# Side-chain swaps in a minibinder against a Kingella denitrificans LprI domain protein

The target was the lysozyme inhibitor LprI N-terminal domain-containing protein from Kingella denitrificans.

Target sequence: MKKYFISMMLLPALAMADGGELARCEQTFRDNMDIMAFPMYCTQNPTTPAQDAALQRHLEALNRCEAFAKRLPQTQYNQMMARLDAYVKPAALKVRALSDRPQEFQQYCTEQLGKAARLLQKY

Starting binder sequence: PKERISFAVNVIEFGRKVLEDDDLDPKFRKKLKKNAAKALKRFLKFYRSDDEEVIEYLKDVIEELEED

The two are predicted to dock like this:
């Protein structure tokens, strides 16, 4: 119990560095999948300068979060990557299931391109 | 570093699972590859990484997608 209290004060803070930053960076990684990966096979529309600037800001945030993730203890990194894989897997399965259904694929693309545009407004 | 923390690679790995389906209609596959190449070029245009191997990998994948 005494070791646990000391560990709680020192190790969780040091081991996780900042639990708020872990949560923010994990969300940034999820956003990147929704912005770049899930609509990747959809017809890309021309972008506005405002959309390009938002993408640049997102990718700068992604870069900072990649640097943060390199400093994570291995266990926390592995757990974060497992959660991200679970987030991505349903979308990968859905895109594969739609490969021979062009009208359903177009609906998927309308939805995913719209979500990507909305997420970029945060940046 | 041994564990590559690159979400650019994660985007590519997601994309590969779709194109692995040998039963894809060839015209549809060509359209998917064209769209993916455009998306990755836009990503590469703004993505700044200190990991030169990731940047070169992105470029190689774009070239592969444009082969047809």

All structures and effects on binding described here came from a predictive model, and none was measured.

1. The first mutant, F7I with F46N, was predicted to bind about as tightly as the starting design, which remained the template (the best design so far, on which each mutant was built). Binder F7 had lain against target F29, L62, E66, M81 and L84, whereas isoleucine kept only L62. Binder N46 added a hydrogen bond to target Q56, possibly offsetting that loss.

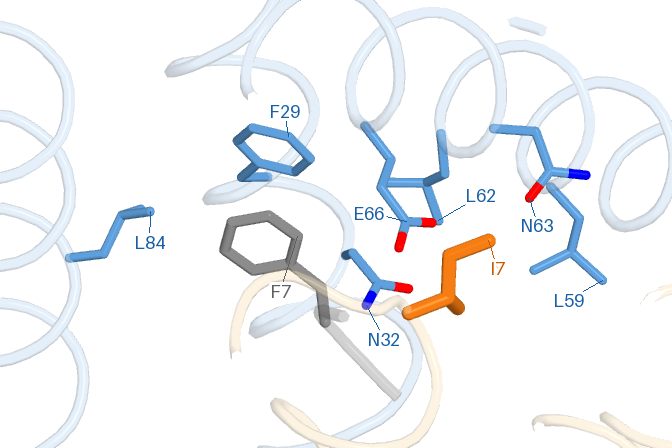
F7I among target F29, L62, E66 and L84, with the old side chain in gray, the new one in orange and target residues in blue. In every panel, a dashed line is a polar contact in that particular model; the description keeps to bonds found in a majority of the models.

2. Swapping in F14L and V18Q left predicted binding essentially unchanged. Binder F14 had nestled among target A37, F38, V88, A91 and A92, and V18 against Y41, V95 and R96. Both replacements merely grazed the target, so the contacts did not explain the tolerance.

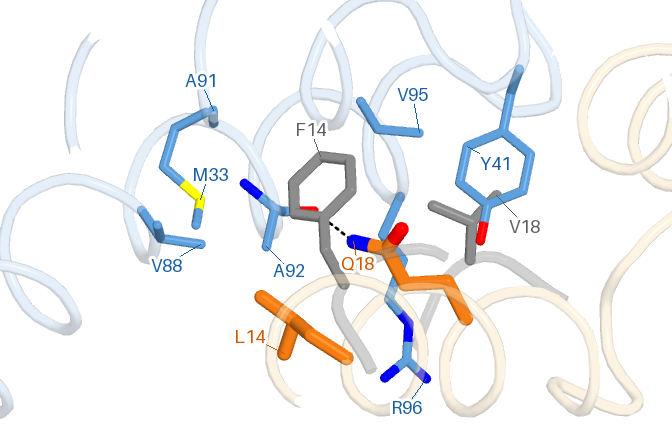
F14L and V18Q near target Y41, V88, A92 and V95.

3. With L24V and F28E, the binder was about as likely to bind, by the model. Glutamate gave up the ring's contacts with target S99 and F105, while binder position 24 still only brushed S99. The packing of F28 therefore seemed dispensable.

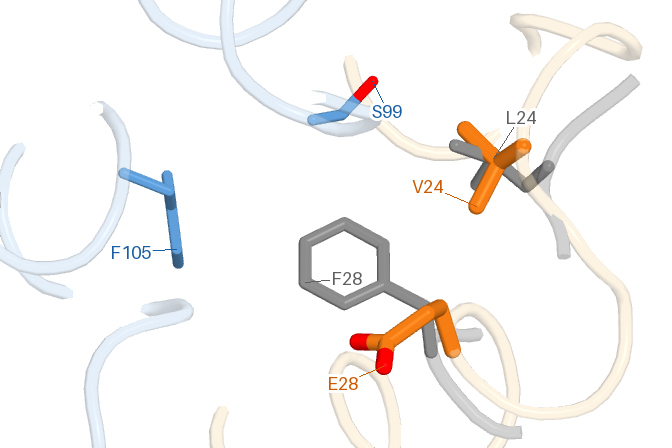
F28E and L24V beside target S99 and F105.

4. F28L, K31R and L32Q together had no clear effect on predicted stability. Binder L28 made only glancing contacts, and Q32 kept target Y41 but lost F105. A new hydrogen bond from binder N35 to target T43 may have compensated.

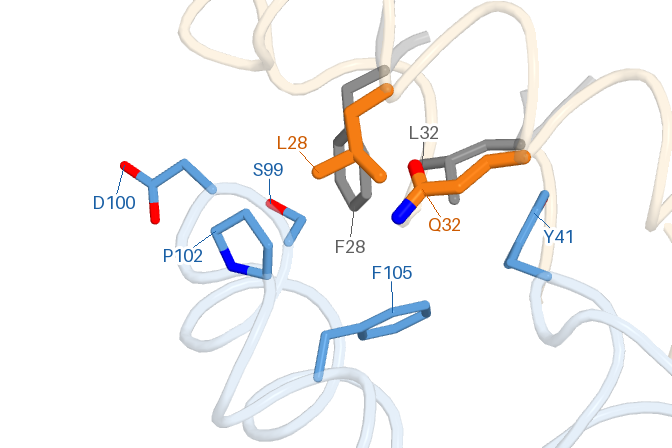
L32Q and F28L with target Y41, S99, D100 and F105.

5. The E3K, F14K and F46L mutant was predicted to bind much as the template did. Binder K14 left the ring's hydrophobic site for a salt bridge with target D85, perhaps an even trade. Binder K3 lost target Y77 and L46 lost Q56, while binder R4 gained hydrogen bonds to target A69, L72 and Q74.

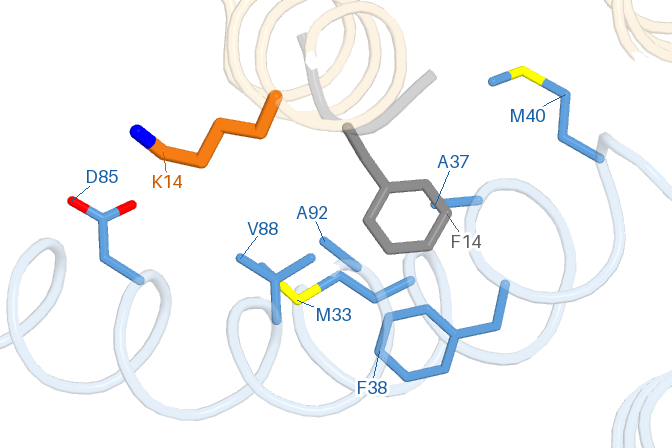
F14K with target A37, F38, D85 and V88.

6. R4F with A39F was predicted to destabilize the complex. Binder F4 scarcely reached the target, while F39 added target M36 to the alanine's partners, M40 and Q44. Binder F7 meanwhile lost target F29, M81 and L84, suggesting that the added bulk disturbed packing elsewhere.

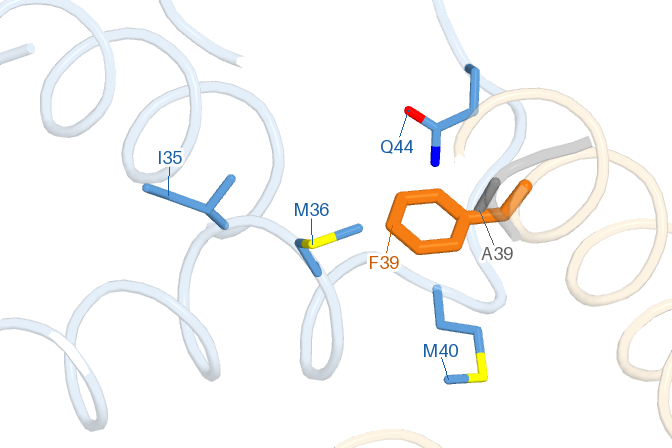
A39F beside target M36, M40 and Q44.

7. A8H and A36F made the binder less likely to bind, by the model. Binder H8 reached target L62, and F36 met the same M40 and Y41 as alanine had. Further along the binder's second helix, A39, R42 and F46 lost target Q44, L55 and Q56, respectively, as though the ring prevented close seating.

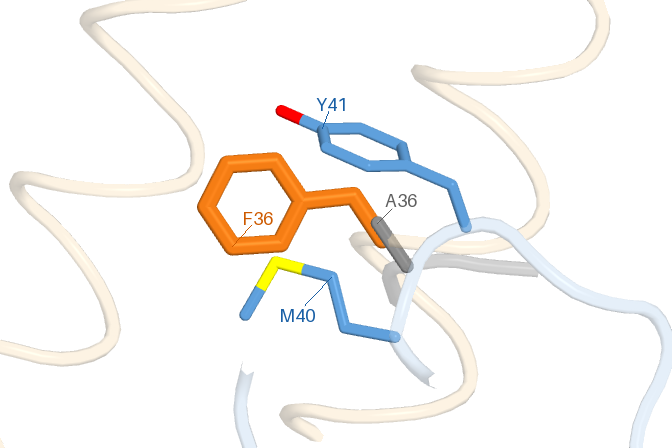
A36F against target M40 and Y41.

8. The I5F and N35E mutant was predicted to bind more weakly. Binder F5 spread onto target F29, E66 and M81, but F7 lost M81. Binder E35 bonded to target T43 in place of the Y41 backbone. Glutamate cannot donate a hydrogen bond as the asparagine amide can, which may have contributed.

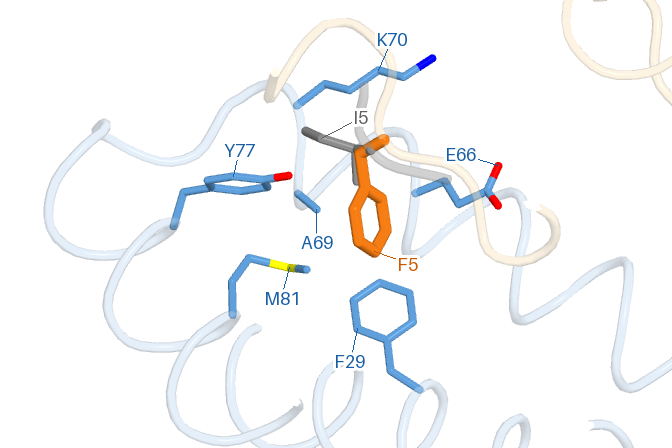
I5F among target F29, A69, Y77 and M81.

9. F14A combined with Y47W made little difference to predicted affinity. Binder A14 retained just a marginal contact with target V88. Binder W47 stayed on target L59 and hydrogen-bonded to N63 instead of E66, while binder S6 picked up E66, a possible compensation.

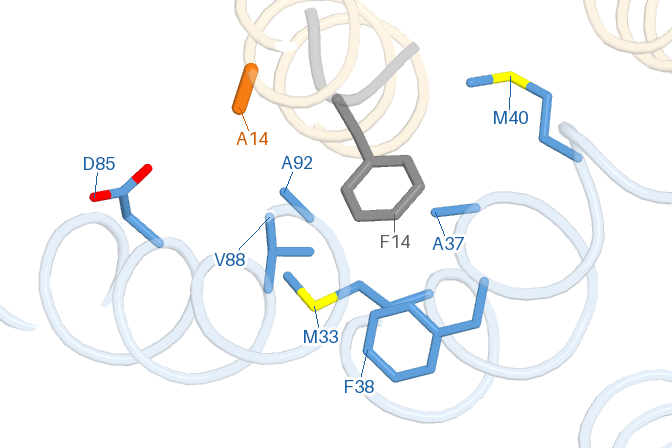
F14A with target A37, F38, V88 and A92.

10. After F7W, R16K and D21G, the modelled complex was about as stable as before. Binder W7 kept the backbone hydrogen bond to target E66 and settled against M36, L59 and L62, so a larger ring apparently found room. The other swapped residues sat at the fringe of the interface.

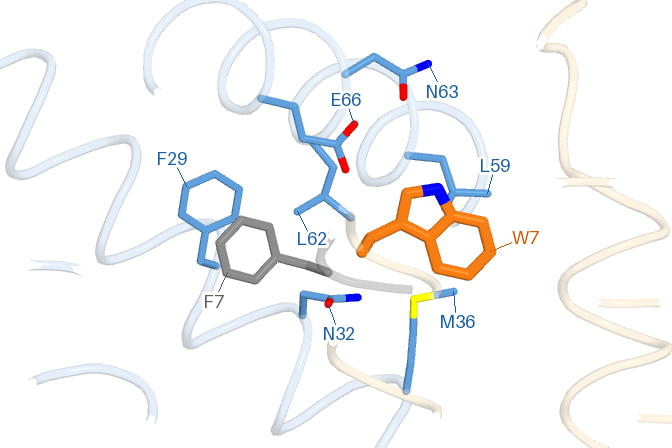
F7W among target M36, L59, L62 and E66.

11. The mutant carrying A36L, F43W and S49A was predicted to bind far more weakly. Binder L36 lost target Y41, W43 lost target L59, and A49 no longer brushed target N63. Larger side chains on the second helix thus reached less of the target, which suggested crowding, although no swap was tested alone.

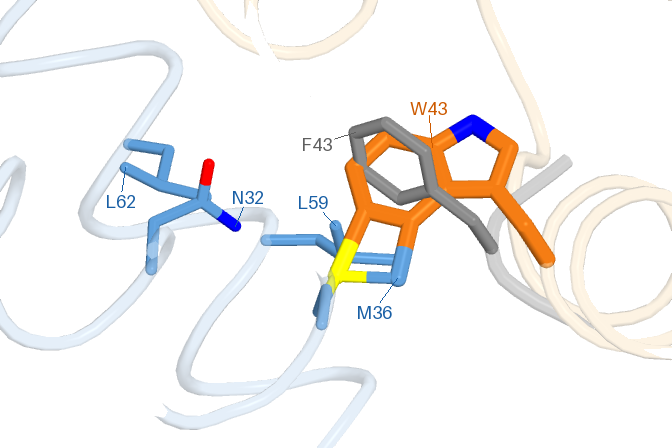
F43W near target M36, L59 and L62.

12. V11L with F28Y was predicted to stabilize the complex, and this mutant became the template. Binder L11 met the same target M36, A37 and M40 as valine, perhaps filling the space more fully. Binder Y28 lost target F105 but formed a hydrogen bond to the S99 backbone, plausibly through its new hydroxyl. Either swap could have supplied the gain.

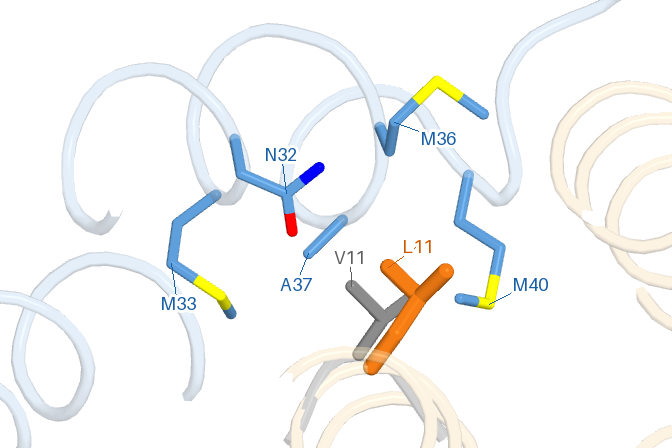
V11L against target M36, A37 and M40.

13. F7L and Y47R lowered the modelled likelihood of binding relative to the new template. Binder L7 kept target F29 and L62 but lost L84. Binder R47 replaced the tyrosine's packing and hydrogen bond at target E66 with a salt bridge, and also bonded to N63. These links apparently did not cover the losses, which included the bond from binder Y28 to target S99.

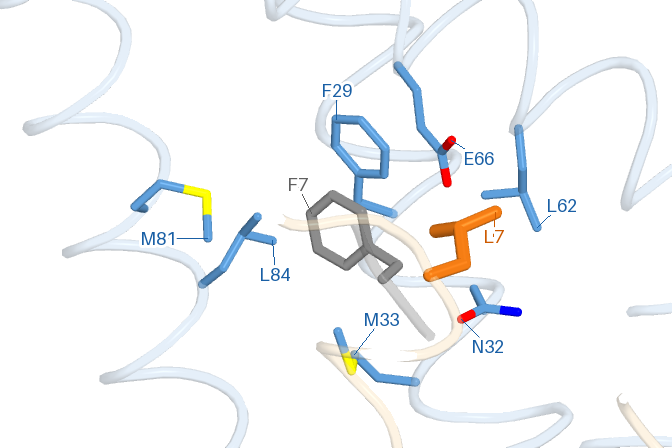
F7L with target F29, L62, E66 and L84.

14. E20H, L24K and L40M were predicted to destabilize the complex greatly. Binder K24 exchanged packing against target S99 and D100 for a salt bridge to D100, and binder Y28 again lost its bond to S99. Binder positions 20 and 40 lost only faint contacts. Disruption around target S99 was a plausible factor, but hardly explained so large a drop.

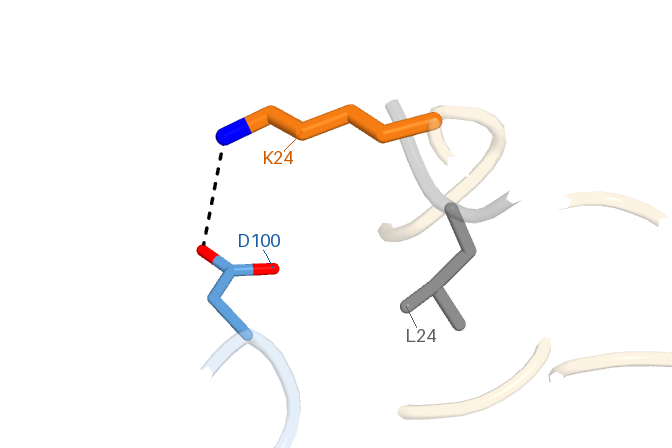
L24K beside target D100, with the old binder laid onto the new pose.

15. For F7N, Y28F and F46M, the prediction was weaker binding. Binder N7 hydrogen-bonded to target N32 but abandoned the hydrophobic F29 and L84. Restoring binder F28 regained target F105 at the expense of the S99 hydrogen bond, and binder M46 held only target L55. Any of these losses could have mattered.

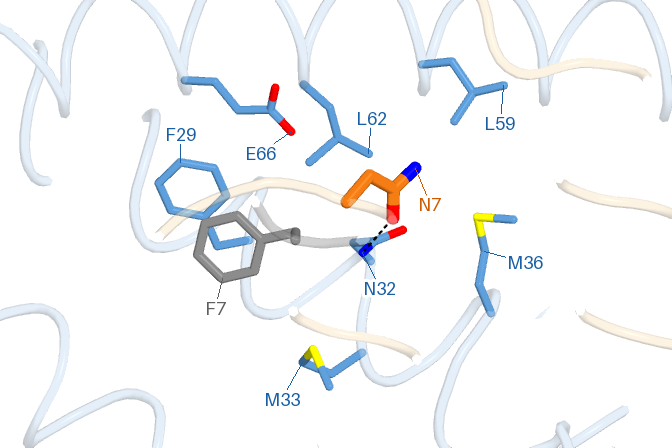
F7N near target F29, N32, L62 and E66.

16. L11F with R16A roughly matched the template in predicted affinity and was not carried forward. Binder F11 lost target M36 but added M33, F38 and V88, while position 16 still only skimmed target Y41. The wider hydrophobic contact brought no evident advantage over leucine.

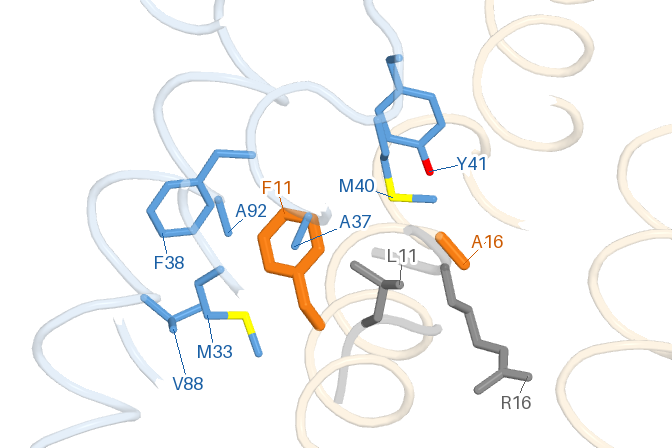
L11F and R16A with target M33, A37, F38, M40 and Y41.

17. The P1M, F7V and V18I mutant was predicted to bind more tightly and became the template. Binder M1 made no lasting contact, and V7 kept target F29 and L84 while releasing L62 and E66. Binder I18 lost target V95 but stayed against Y41, now also bonding to it through its own backbone. Binder R4 gained hydrogen bonds to the target backbone at A69, K70 and L72. The benefit may thus have come from how the binder sat, rather than from any one side chain.

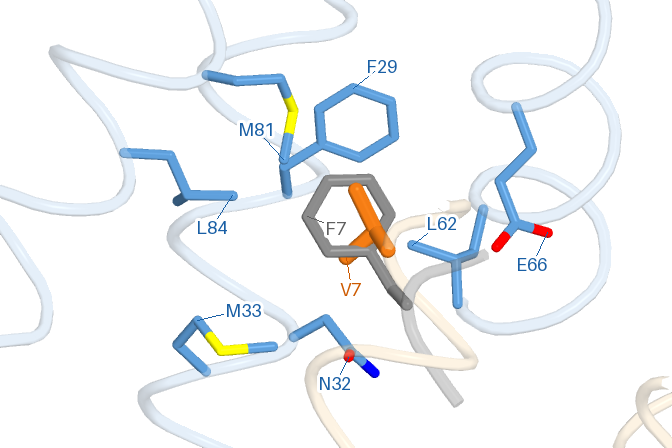
F7V among target F29, L62, M81 and L84.

18. Adding I12F and Y47W made binding less likely, by the model. Binder F12 found new contacts with target M33 and A37, and W47 left E66 for L59 and N63. The backbones of binder F14 and I18 both lost hydrogen bonds to target Y41. Since Y47W had been tolerated in mutant 9, F12 may have displaced the first helix, though the template and partner swap both differed.

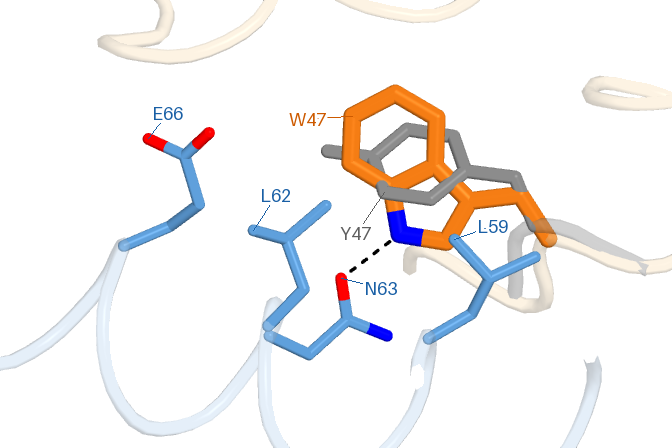
Y47W beside target L59, N63 and E66.

19. F14K with D60E was predicted to weaken binding. Binder K14 again paired with target D85, giving up the ring's hydrophobic site and the backbone bond to target Y41, while binder position 60 stayed off the interface. The binder shifted, and its L11 lost target M36 and A37. The contrast with mutant 5 suggested that tolerance of lysine depended on the surrounding sequence.

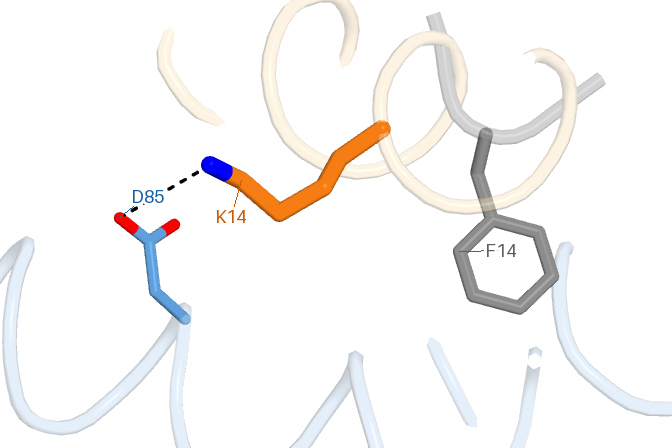
F14K beside target D85, with the old binder laid onto the new pose.

The best design overall was mutant 17, which carried P1M, F7V, V11L, V18I and F28Y. It was predicted to bind far more tightly than the starting design, with a confidently modelled interface.

Final binder sequence: MKERISVAVNLIEFGRKILEDDDLDPKYRKKLKKNAAKALKRFLKFYRSDDEEVIEYLKDVIEELEED

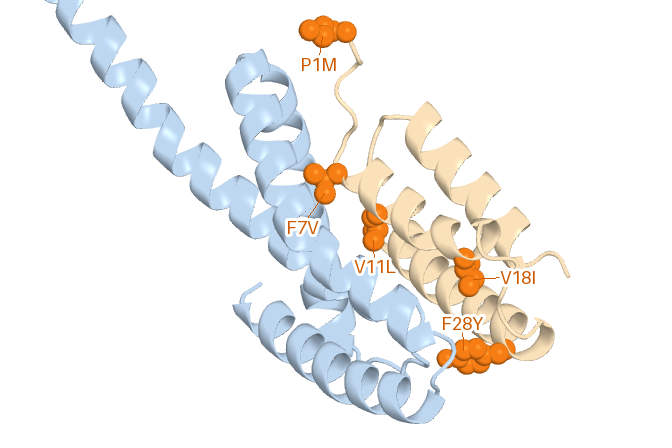
The whole final complex, with the target in pale blue, the binder in pale orange and side chains that differ from the start as orange spheres.

The predictions favored a hydrophobic face on the binder's first helix: valine at 7 against target F29 and L84, leucine or phenylalanine at 11 against A37 and M40, phenylalanine at 14 against F38, V88 and A92, and isoleucine at 18 against Y41. Position 7 accepted nonpolar residues of varied size, and position 14 was permissive in the starting design. On the second helix, the favored design kept alanines at 36 and 39 against target M40, with binder F43 on target M36 and L59 and binder F46 on D52, L55 and Q56.

Around this core, the predictions favored hydrogen-bonding side chains: binder R4 to the target backbone at A69, K70 and L72, Y28 to the S99 backbone, N35 to the Y41 backbone, and Y47 to E66. They disfavored mutants with extra bulk at binder positions 12, 36, 39 or 43, and those that traded existing contacts for a charge at 24, 35, 47 or, in the final template, 14. Because every mutant combined swaps, each of these preferences remained an inference.